Swapping residues in a nanobody against structural protein P5

The target is bacterial structural protein P5, possibly a single domain of it: MDRMPRGIRNNNPGNIRHGEDWKGLAEDQPDDAFCTFVDPQYGIRAMGRVLLNYQRRHGINTVEGIVNRWAPPVENDTGAYVAHVAQRLGVNAEEPIVVTEHLEDLVTALIVHENGVNPYDVEVIMEGCQMARV

The starting nanobody, numbered straight through its sequence: DVQLQESGGGSVQAGGSLTLSCTASGLISVLSYLGWYRQAPGKERELIATIFRSGIGFYKDSVQGRFIITRDNTGDNTKSTVTLQMNRLKPEDTAVYYCNTFNYLTSKRTWGQGTRVTVSS

Co-folded model of the target and the binder:
């Protein structure tokens, strides 16, 4: 057993729960709560699809709105997390953005939040995000 | 379309520094990242540094701590400059250096013509 975070073990760094028929789901699903993907690019693709749909389907296009939807304040420090993501993107938390323009930065910030670490080479993040855009 | 032009290559002795520039022109708002690749004689191109829209850079282990990638995102969406500061150069850094970008709307990859860097002992 690796000491890897759960999301990293599942190739699902966004900790996406079962329910949708995502592309790239592994044949075996060893985690009862969270999806397992065949490789991390598909898990990242799923994250990208969710983030893009926040804007496309719900009109959510600010860092504040995105982070509150992605990681509702059932946890402490959603406000601090909003501030950190806004700083990373170089935008005000309440400023409208075009999500696809910031997708790699958003995904990377969320991966660190969900897992405490980003273990992925940058090419994996770039590829997963491009897969989400098509 | 986006056009890329590299500059700043040349010859330097080991331990020296060079600054490469890549000017992206055209509709640059569709570029979420730019990358620097290099190709040494007889080798395949390898990605050595990438910069996202935020300005945060990522580096291959062989250049980490020696190279610094930065991006100027100011202006009118028609021009952007990405810079690769290369410090403590080694003979194994000798290569043709290419900048590269990916248009996220068209899925089209664009390469510059390359700029030669030679590091002598």
């Amino acid at each position: 057993m690796d000491r890897m975070p759960r999301g990293i073990r599942n190739n699902n760094p966004g900790n996406i729960r079962h329910g949708e028929d995502w592309k790239g789901l592994a044949e075996d699903q060893p985690d009862d709560a969270f999806c397992t993907f065949v490789d991390p690019q598909y898990g990242i693709r799923a994250m990208g699809r969710v983030l893009l749909n926040y804007q496309r389907r719900h009109g959510i296009n600010t860092v504040e709105g995105i982070v509150n939807r992605w990681a509702p304040p059932v946890e402490n420090d959603t406000g601090a997390y909003v501030a950190h993501v806004a700083q990373r993107l170089g935008v005000n938390a309440e400023e409208p953005i075009v999500v696809t323009e910031h997708l790699e930065d958003l995904v990377t910030a969320l991966i660190v939040h969900e897992n405490g670490v980003n273990p992925y080479d940058v090419e994996v993040i770039m590829e997963g995000c491009q897969m989400a855009r098509v | 379309d986006v056009q890329l032009q590299e500059s700043g290559g040349g010859s330097v002795q080991a331990g020296g520094s060079l600054t490469l520039s890549c000017t992206a022109s055209g509709l640059i708002s569709v570029l979420s990242y730019l990358g620097w690749y290099r190709q040494a004689p007889g080798k395949e191109r390898e990605l050595i540094a990438t910069i996202f829209r935020s300005g945060i850079g990522f580096y291959k282990d062989s250049v980490q701590g020696r190279f610094i990638i930065t991006r100027d995102n100011t202006g009118d969406n028609t021009k952007s400059t990405v810079t690769l500061q290369m410090n403590r150069l080694k003979p194994e850094d000798t290569a043709v250096y290419y900048c590269n970008t990916f248009n996220y709307l068209t899925s089209k990859r664009t390469w510059g013509q390359g700029t030669r860097v030679t590091v002598s002992s």

Every structure and effect described here is a computed prediction, and none rests on a binding measurement.

What does Y33W+F102H do? The nanobody's Tyr33, in CDR1, lies against the target's Glu104 and Met126, while Phe102, in CDR3, rests on Gln130. The pair is predicted to improve binding greatly and is carried forward. Trp33 meets the same partners with a broader ring, and His102 adds a hydrogen bond to Gln130. Either could explain the gain.

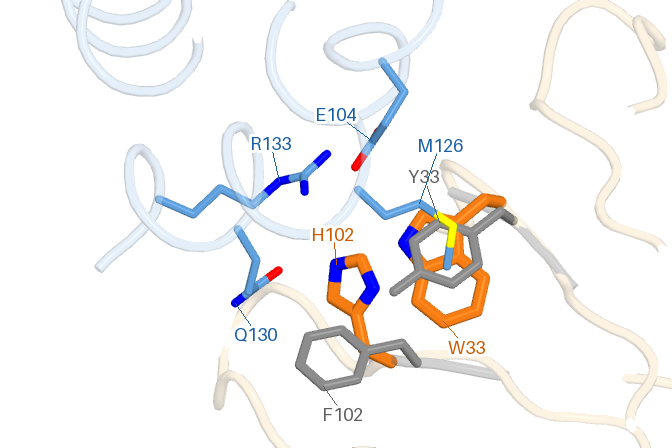
Y33W+F102H, with old side chains in gray, new ones in orange and the target's Glu104, Met126, Gln130 and Arg133 in blue. The close-ups each come from a single predicted structure, whose polar contacts are dashed; the text counts only contacts that most of the models share.

How does S32Y fare? Ser32, in CDR1, touches the target's Glu101 and hydrogen-bonds to Glu104 and Arg133. The predicted effect is strongly negative. The nanobody can no longer be placed reliably, perhaps because a ring is too bulky for the space serine fills.

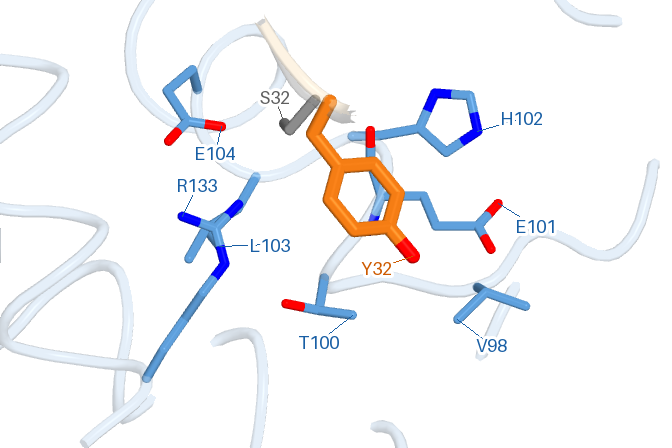
S32Y laid onto the earlier pose, near the target's Glu101, Glu104 and Arg133.

What about F52D+I56R in CDR2? Phe52 nestles among the target's Glu104, Asp105, Val122 and Ile125, and Ile56 leans on Arg88. This round is predicted to impair binding severely, and it yields no trustworthy complex. Each swap would put a charge beside a like charge, so either may be responsible.

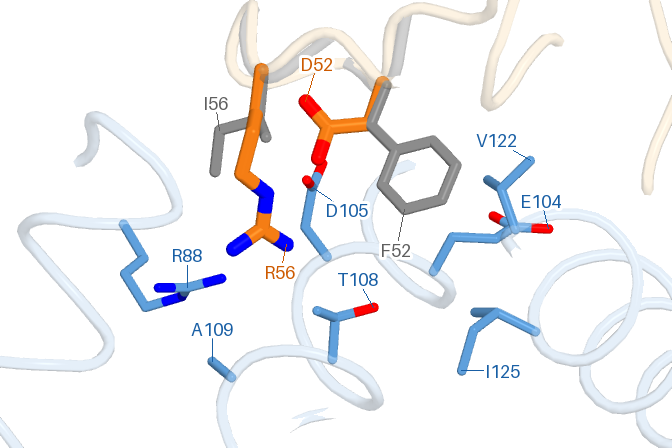
F52D+I56R laid onto the earlier pose, with the target's Arg88, Glu104, Asp105 and Val122.

What happens with F52K, at the ring beside the target's Glu104, Asp105, Val122 and Ile125? The predicted effect is large and negative, leaving the binding position uncertain. Despite the nearby acids, this site probably needs a broad nonpolar surface more than a positive charge.

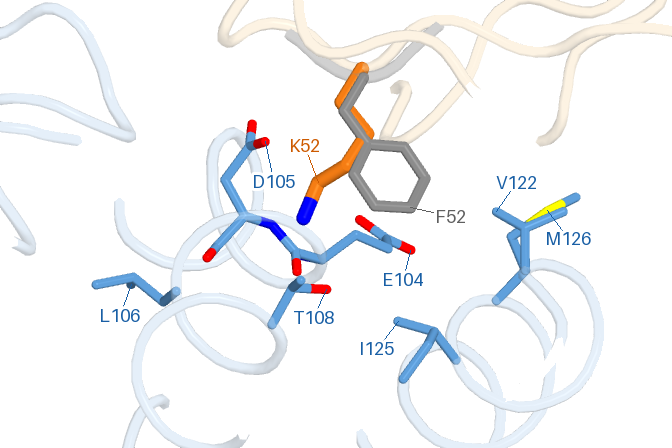
F52K laid onto the earlier pose, among the target's Glu104, Asp105, Val122 and Ile125.

How does S29G+F52H compare? Ser29, in CDR1, only grazes the target's Glu101, while Phe52 sits in the patch just described. Together the swaps are predicted to impair binding greatly, with no dependable placement. Histidine may be too small and polar here, though glycine could also loosen CDR1.

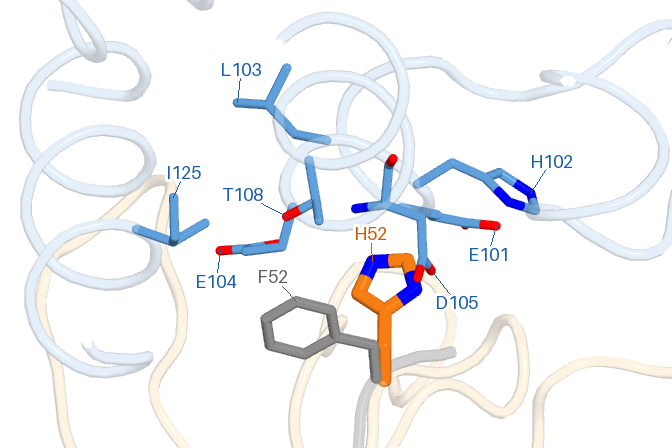
F52H laid onto the earlier pose, near the target's Glu104, Asp105 and Ile125.

What comes of H102Y? The nanobody's His102 touches the target's Gln130 and hydrogen-bonds to it. The predicted effect is sharply negative, and the complex becomes uncertain. Both histidine and phenylalanine have been accommodated here, so tyrosine's extra reach may be the problem.

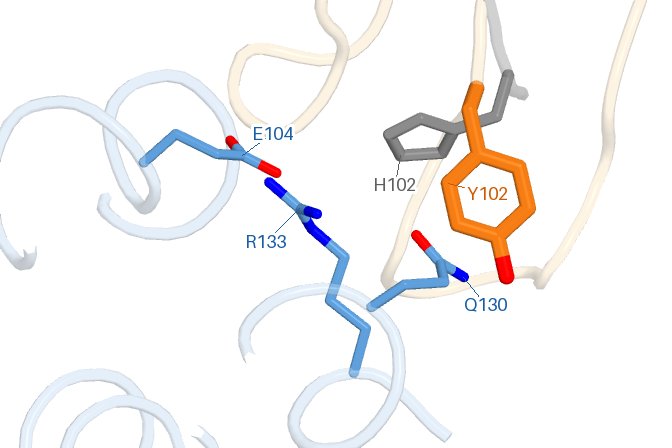
H102Y laid onto the earlier pose, beside the target's Glu104, Gln130 and Arg133.

What does S32R do to the serine that meets the target's Glu101, Glu104 and Arg133? It is predicted to impair binding heavily, and no reliable arrangement emerges. Arginine could in principle pair with the glutamates, but like tyrosine it is probably too large, and it would bring positive charge near Arg133.

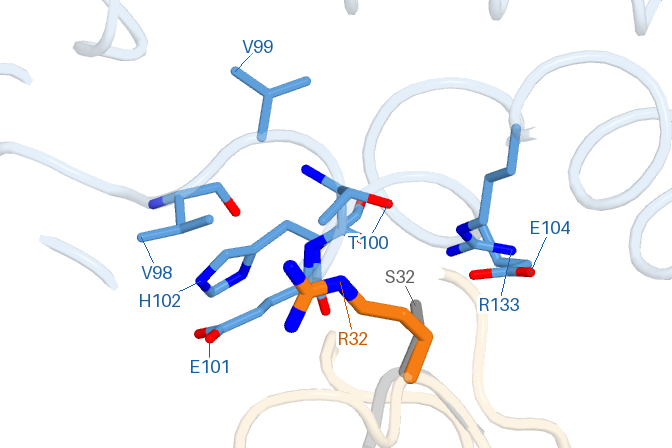
S32R laid onto the earlier pose, near the target's Glu101, Glu104 and Arg133.

And F58L? Phe58, in CDR2, lies against the target's Val122. The predicted effect is strongly negative, with the nanobody's position left in doubt. Leucine is also hydrophobic, which suggests that the ring's size or flat shape matters.

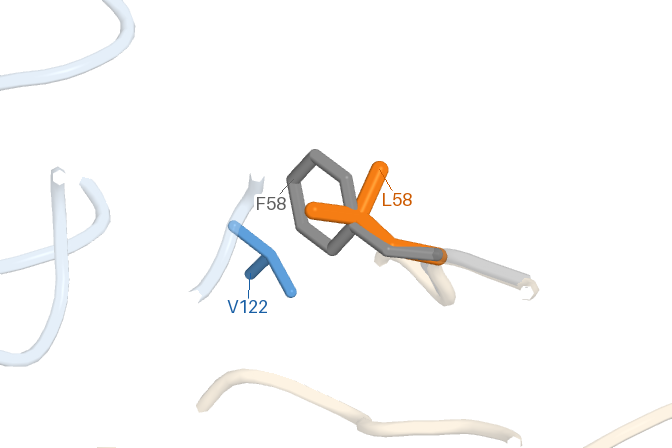
F58L laid onto the earlier pose, next to the target's Val122.

Where does S107N lead? Ser107, in CDR3, hydrogen-bonds to the target's Gln130. The swap is predicted to improve binding and joins the best design so far. Asn107 forms hydrogen bonds with Gln130 that involve the backbones of both residues, and it touches Arg133. The nanobody's Arg109 also gains a bond to Gln130. This network seems to outweigh the loss of Ser32's bonds to Glu104 and Arg133.

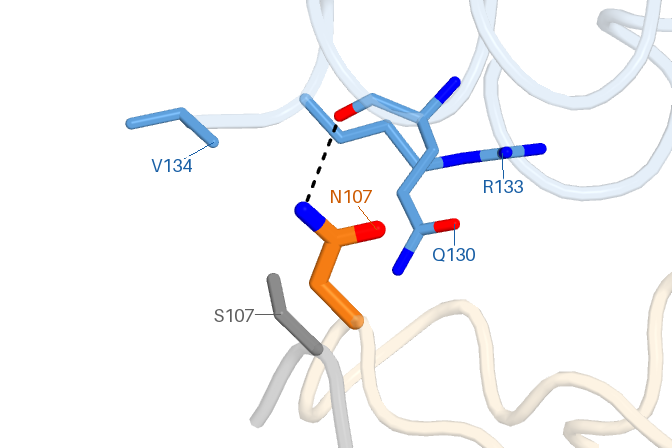
S107N with the target's Gln130, Arg133 and Val134.

What is the effect of S54G? Ser54, in CDR2, hydrogen-bonds to the target's Asp105 through both backbone and side chain. A large negative effect is predicted. Gly54 keeps only the backbone bond, and Phe52 loses touch with the target's Ile125. A new bond from the nanobody's Tyr37 to Glu123 apparently cannot make up for the missing hydroxyl or a floppier loop.

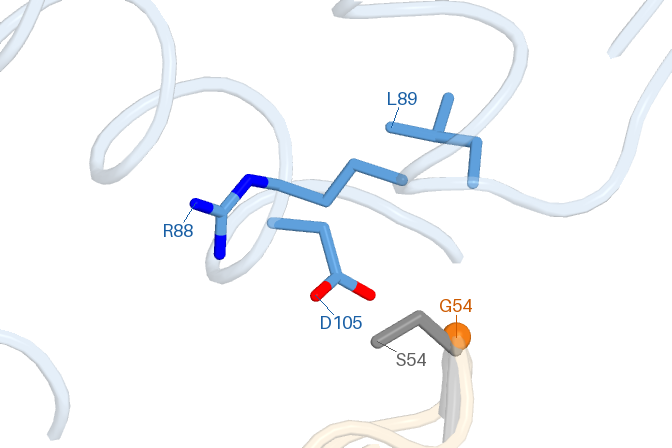
S54G with the target's Arg88, Leu89 and Asp105.

How does I56E play out, where isoleucine leans on the target's Arg88? The predicted effect is positive, and the swap is kept. Glu56 makes a salt bridge with Arg88, and neighboring Ser54 now touches the target's Leu89. The charge pairing probably outweighs any repulsion from nearby Asp105.

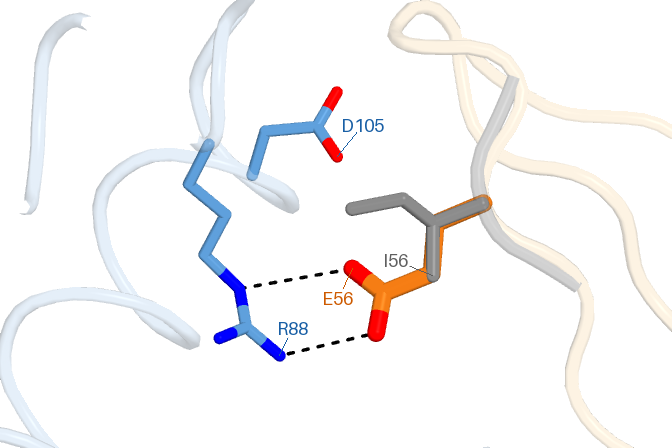
I56E with the target's Arg88 and Asp105.

What about Y104I? The nanobody's Tyr104, in CDR3, spreads across the target's Thr100, Glu101 and Arg133. Replacing it is predicted to impair binding greatly, and no credible complex results. A short branched side chain probably cannot span these residues or lie along arginine as a ring can.

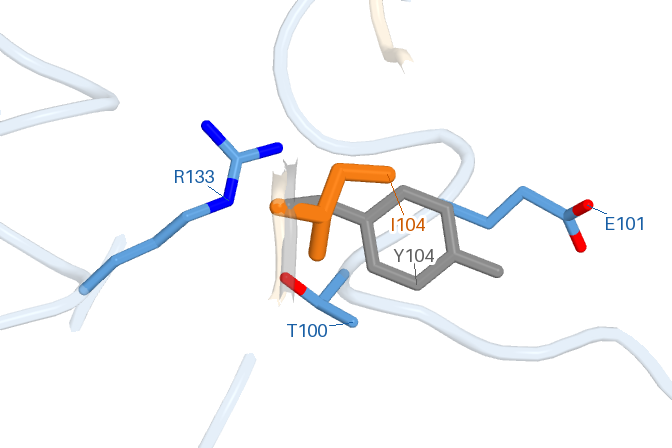
Y104I laid onto the earlier pose, by the target's Thr100, Glu101 and Arg133.

What follows from E56R? Glu56 pairs with the target's Arg88 while sitting close to Asp105. The predicted effect of reversing its charge is strongly negative. Arg56 still touches Arg88, but like charges replace the salt bridge. With the previous gain from glutamate, this suggests that Arg88 sets the charge preference here more than Asp105 does.

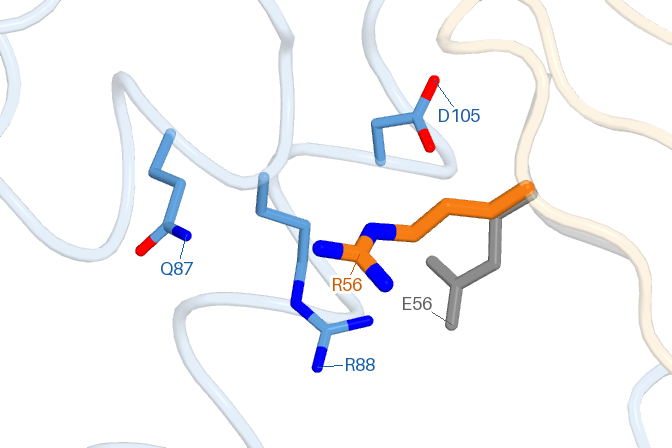
E56R with the target's Gln87, Arg88 and Asp105.

How does S32K+E56Y do? Ser32 now only brushes the target's Glu104 and Arg133, and Glu56 holds the salt bridge to Arg88. The combination is predicted to impair binding severely and cannot be placed with confidence. Lysine may crowd position 32, and tyrosine gives up the charge pair, but their shares cannot be separated.

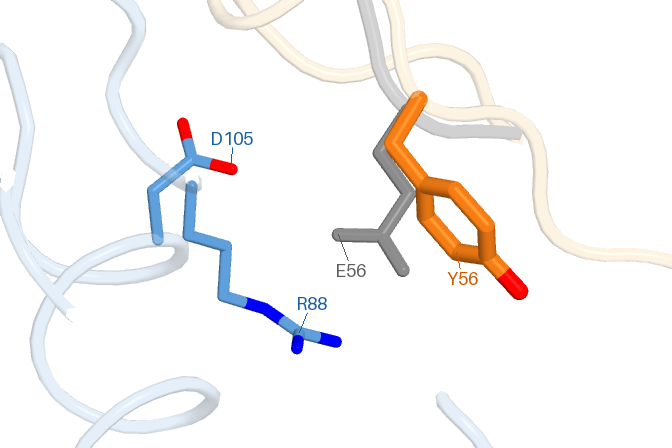
E56Y laid onto the earlier pose, near the target's Arg88 and Asp105.

What does F52N+F58M bring? Phe52 currently contacts the target's Glu104, Asp105, Val122 and Met126, and Phe58 also meets Val122. The predicted effect is large and negative, with no reliable binding position. Losing both rings probably strips much of the nonpolar cover from Val122.

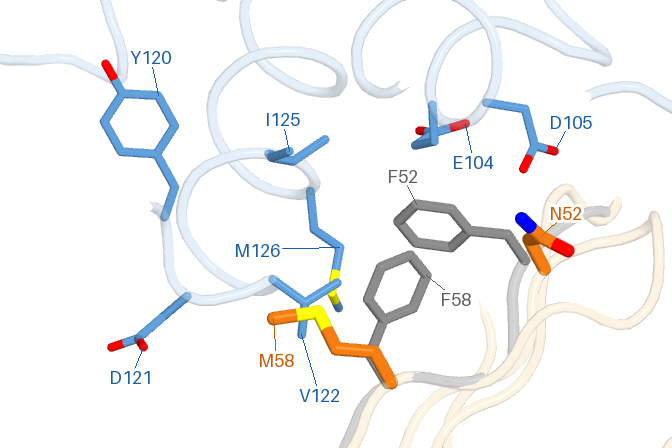
F52N+F58M laid onto the earlier pose, around the target's Asp105, Val122 and Met126.

What about T50V, at a CDR2 threonine that touches the target's Val122? Predicted binding is essentially unchanged, so Thr50 stays. Val50 keeps that contact and also reaches Met126. The side chains are similar in shape, and the hydroxyl seems to matter little.

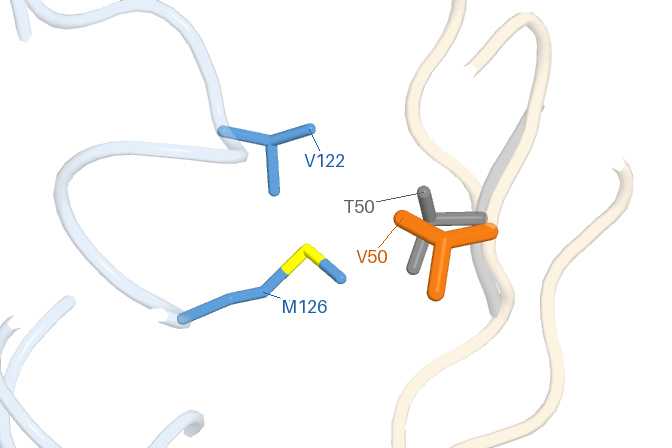
T50V with the target's Val122 and Met126.

How does F52V+S54G turn out? Phe52 lies between the target's acidic pair and its Val122 and Met126, while Ser54 touches Leu89 and bonds to Asp105. This round is predicted to impair binding greatly, leaving the complex unresolved. Valine would cover less surface, but S54G was already costly alone, so valine's own effect is unknown.

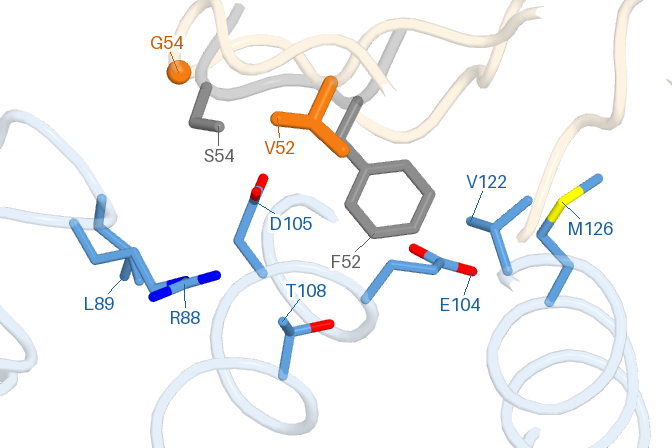
F52V+S54G laid onto the earlier pose, with the target's Leu89, Asp105, Val122 and Met126.

What does F58L do now that Asn107 and Glu56 are in place? Phe58 still rests on the target's Val122. The predicted effect is again strongly negative. This time a complex is modelled, and Leu58 still touches Val122, but Phe52 loses Met126 and Ser54 sits less snugly against Asp105. The ring may help position the rest of CDR2.

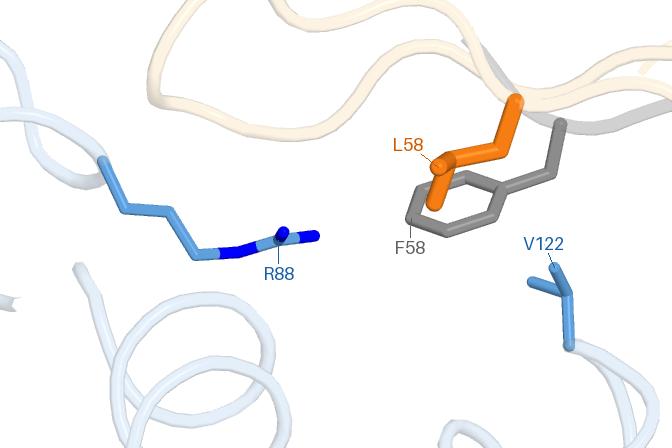
F58L with the target's Arg88 and Val122.

The best design overall carries Y33W+I56E+F102H+S107N. It has a confidently modelled interface and is predicted to bind far better than the start.

Its sequence is: DVQLQESGGGSVQAGGSLTLSCTASGLISVLSWLGWYRQAPGKERELIATIFRSGEGFYKDSVQGRFIITRDNTGDNTKSTVTLQMNRLKPEDTAVYYCNTHNYLTNKRTWGQGTRVTVSS

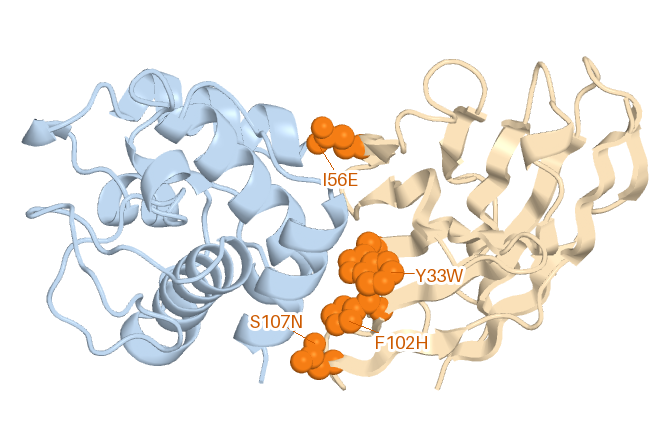
The final complex, with the target in pale blue, the nanobody in pale orange and the changed side chains as orange spheres.

So what does this target want from a binder? The predictions favor aromatic cover for its largely helical surface: the nanobody's Phe52 and Phe58 around the target's Val122, Trp33 against Glu104 and Met126, and Tyr104 across Thr100, Glu101 and Arg133. Trp33 is supported only together with His102, which ends up against Arg133. Position 50 accepts threonine or valine.

Around those rings, the predictions favor well-matched polar groups: Ser54 bonding to the target's Asp105, an acid at 56 facing Arg88, and Asn107 engaging Gln130 alongside Arg109. In the final model, the nanobody's Arg53 also forms a salt bridge with Glu101. The predictions argue against long or bulky side chains at 32, glycine at 54, arginine at 56, tyrosine at 102, and giving up the rings at 52, 58 or 104.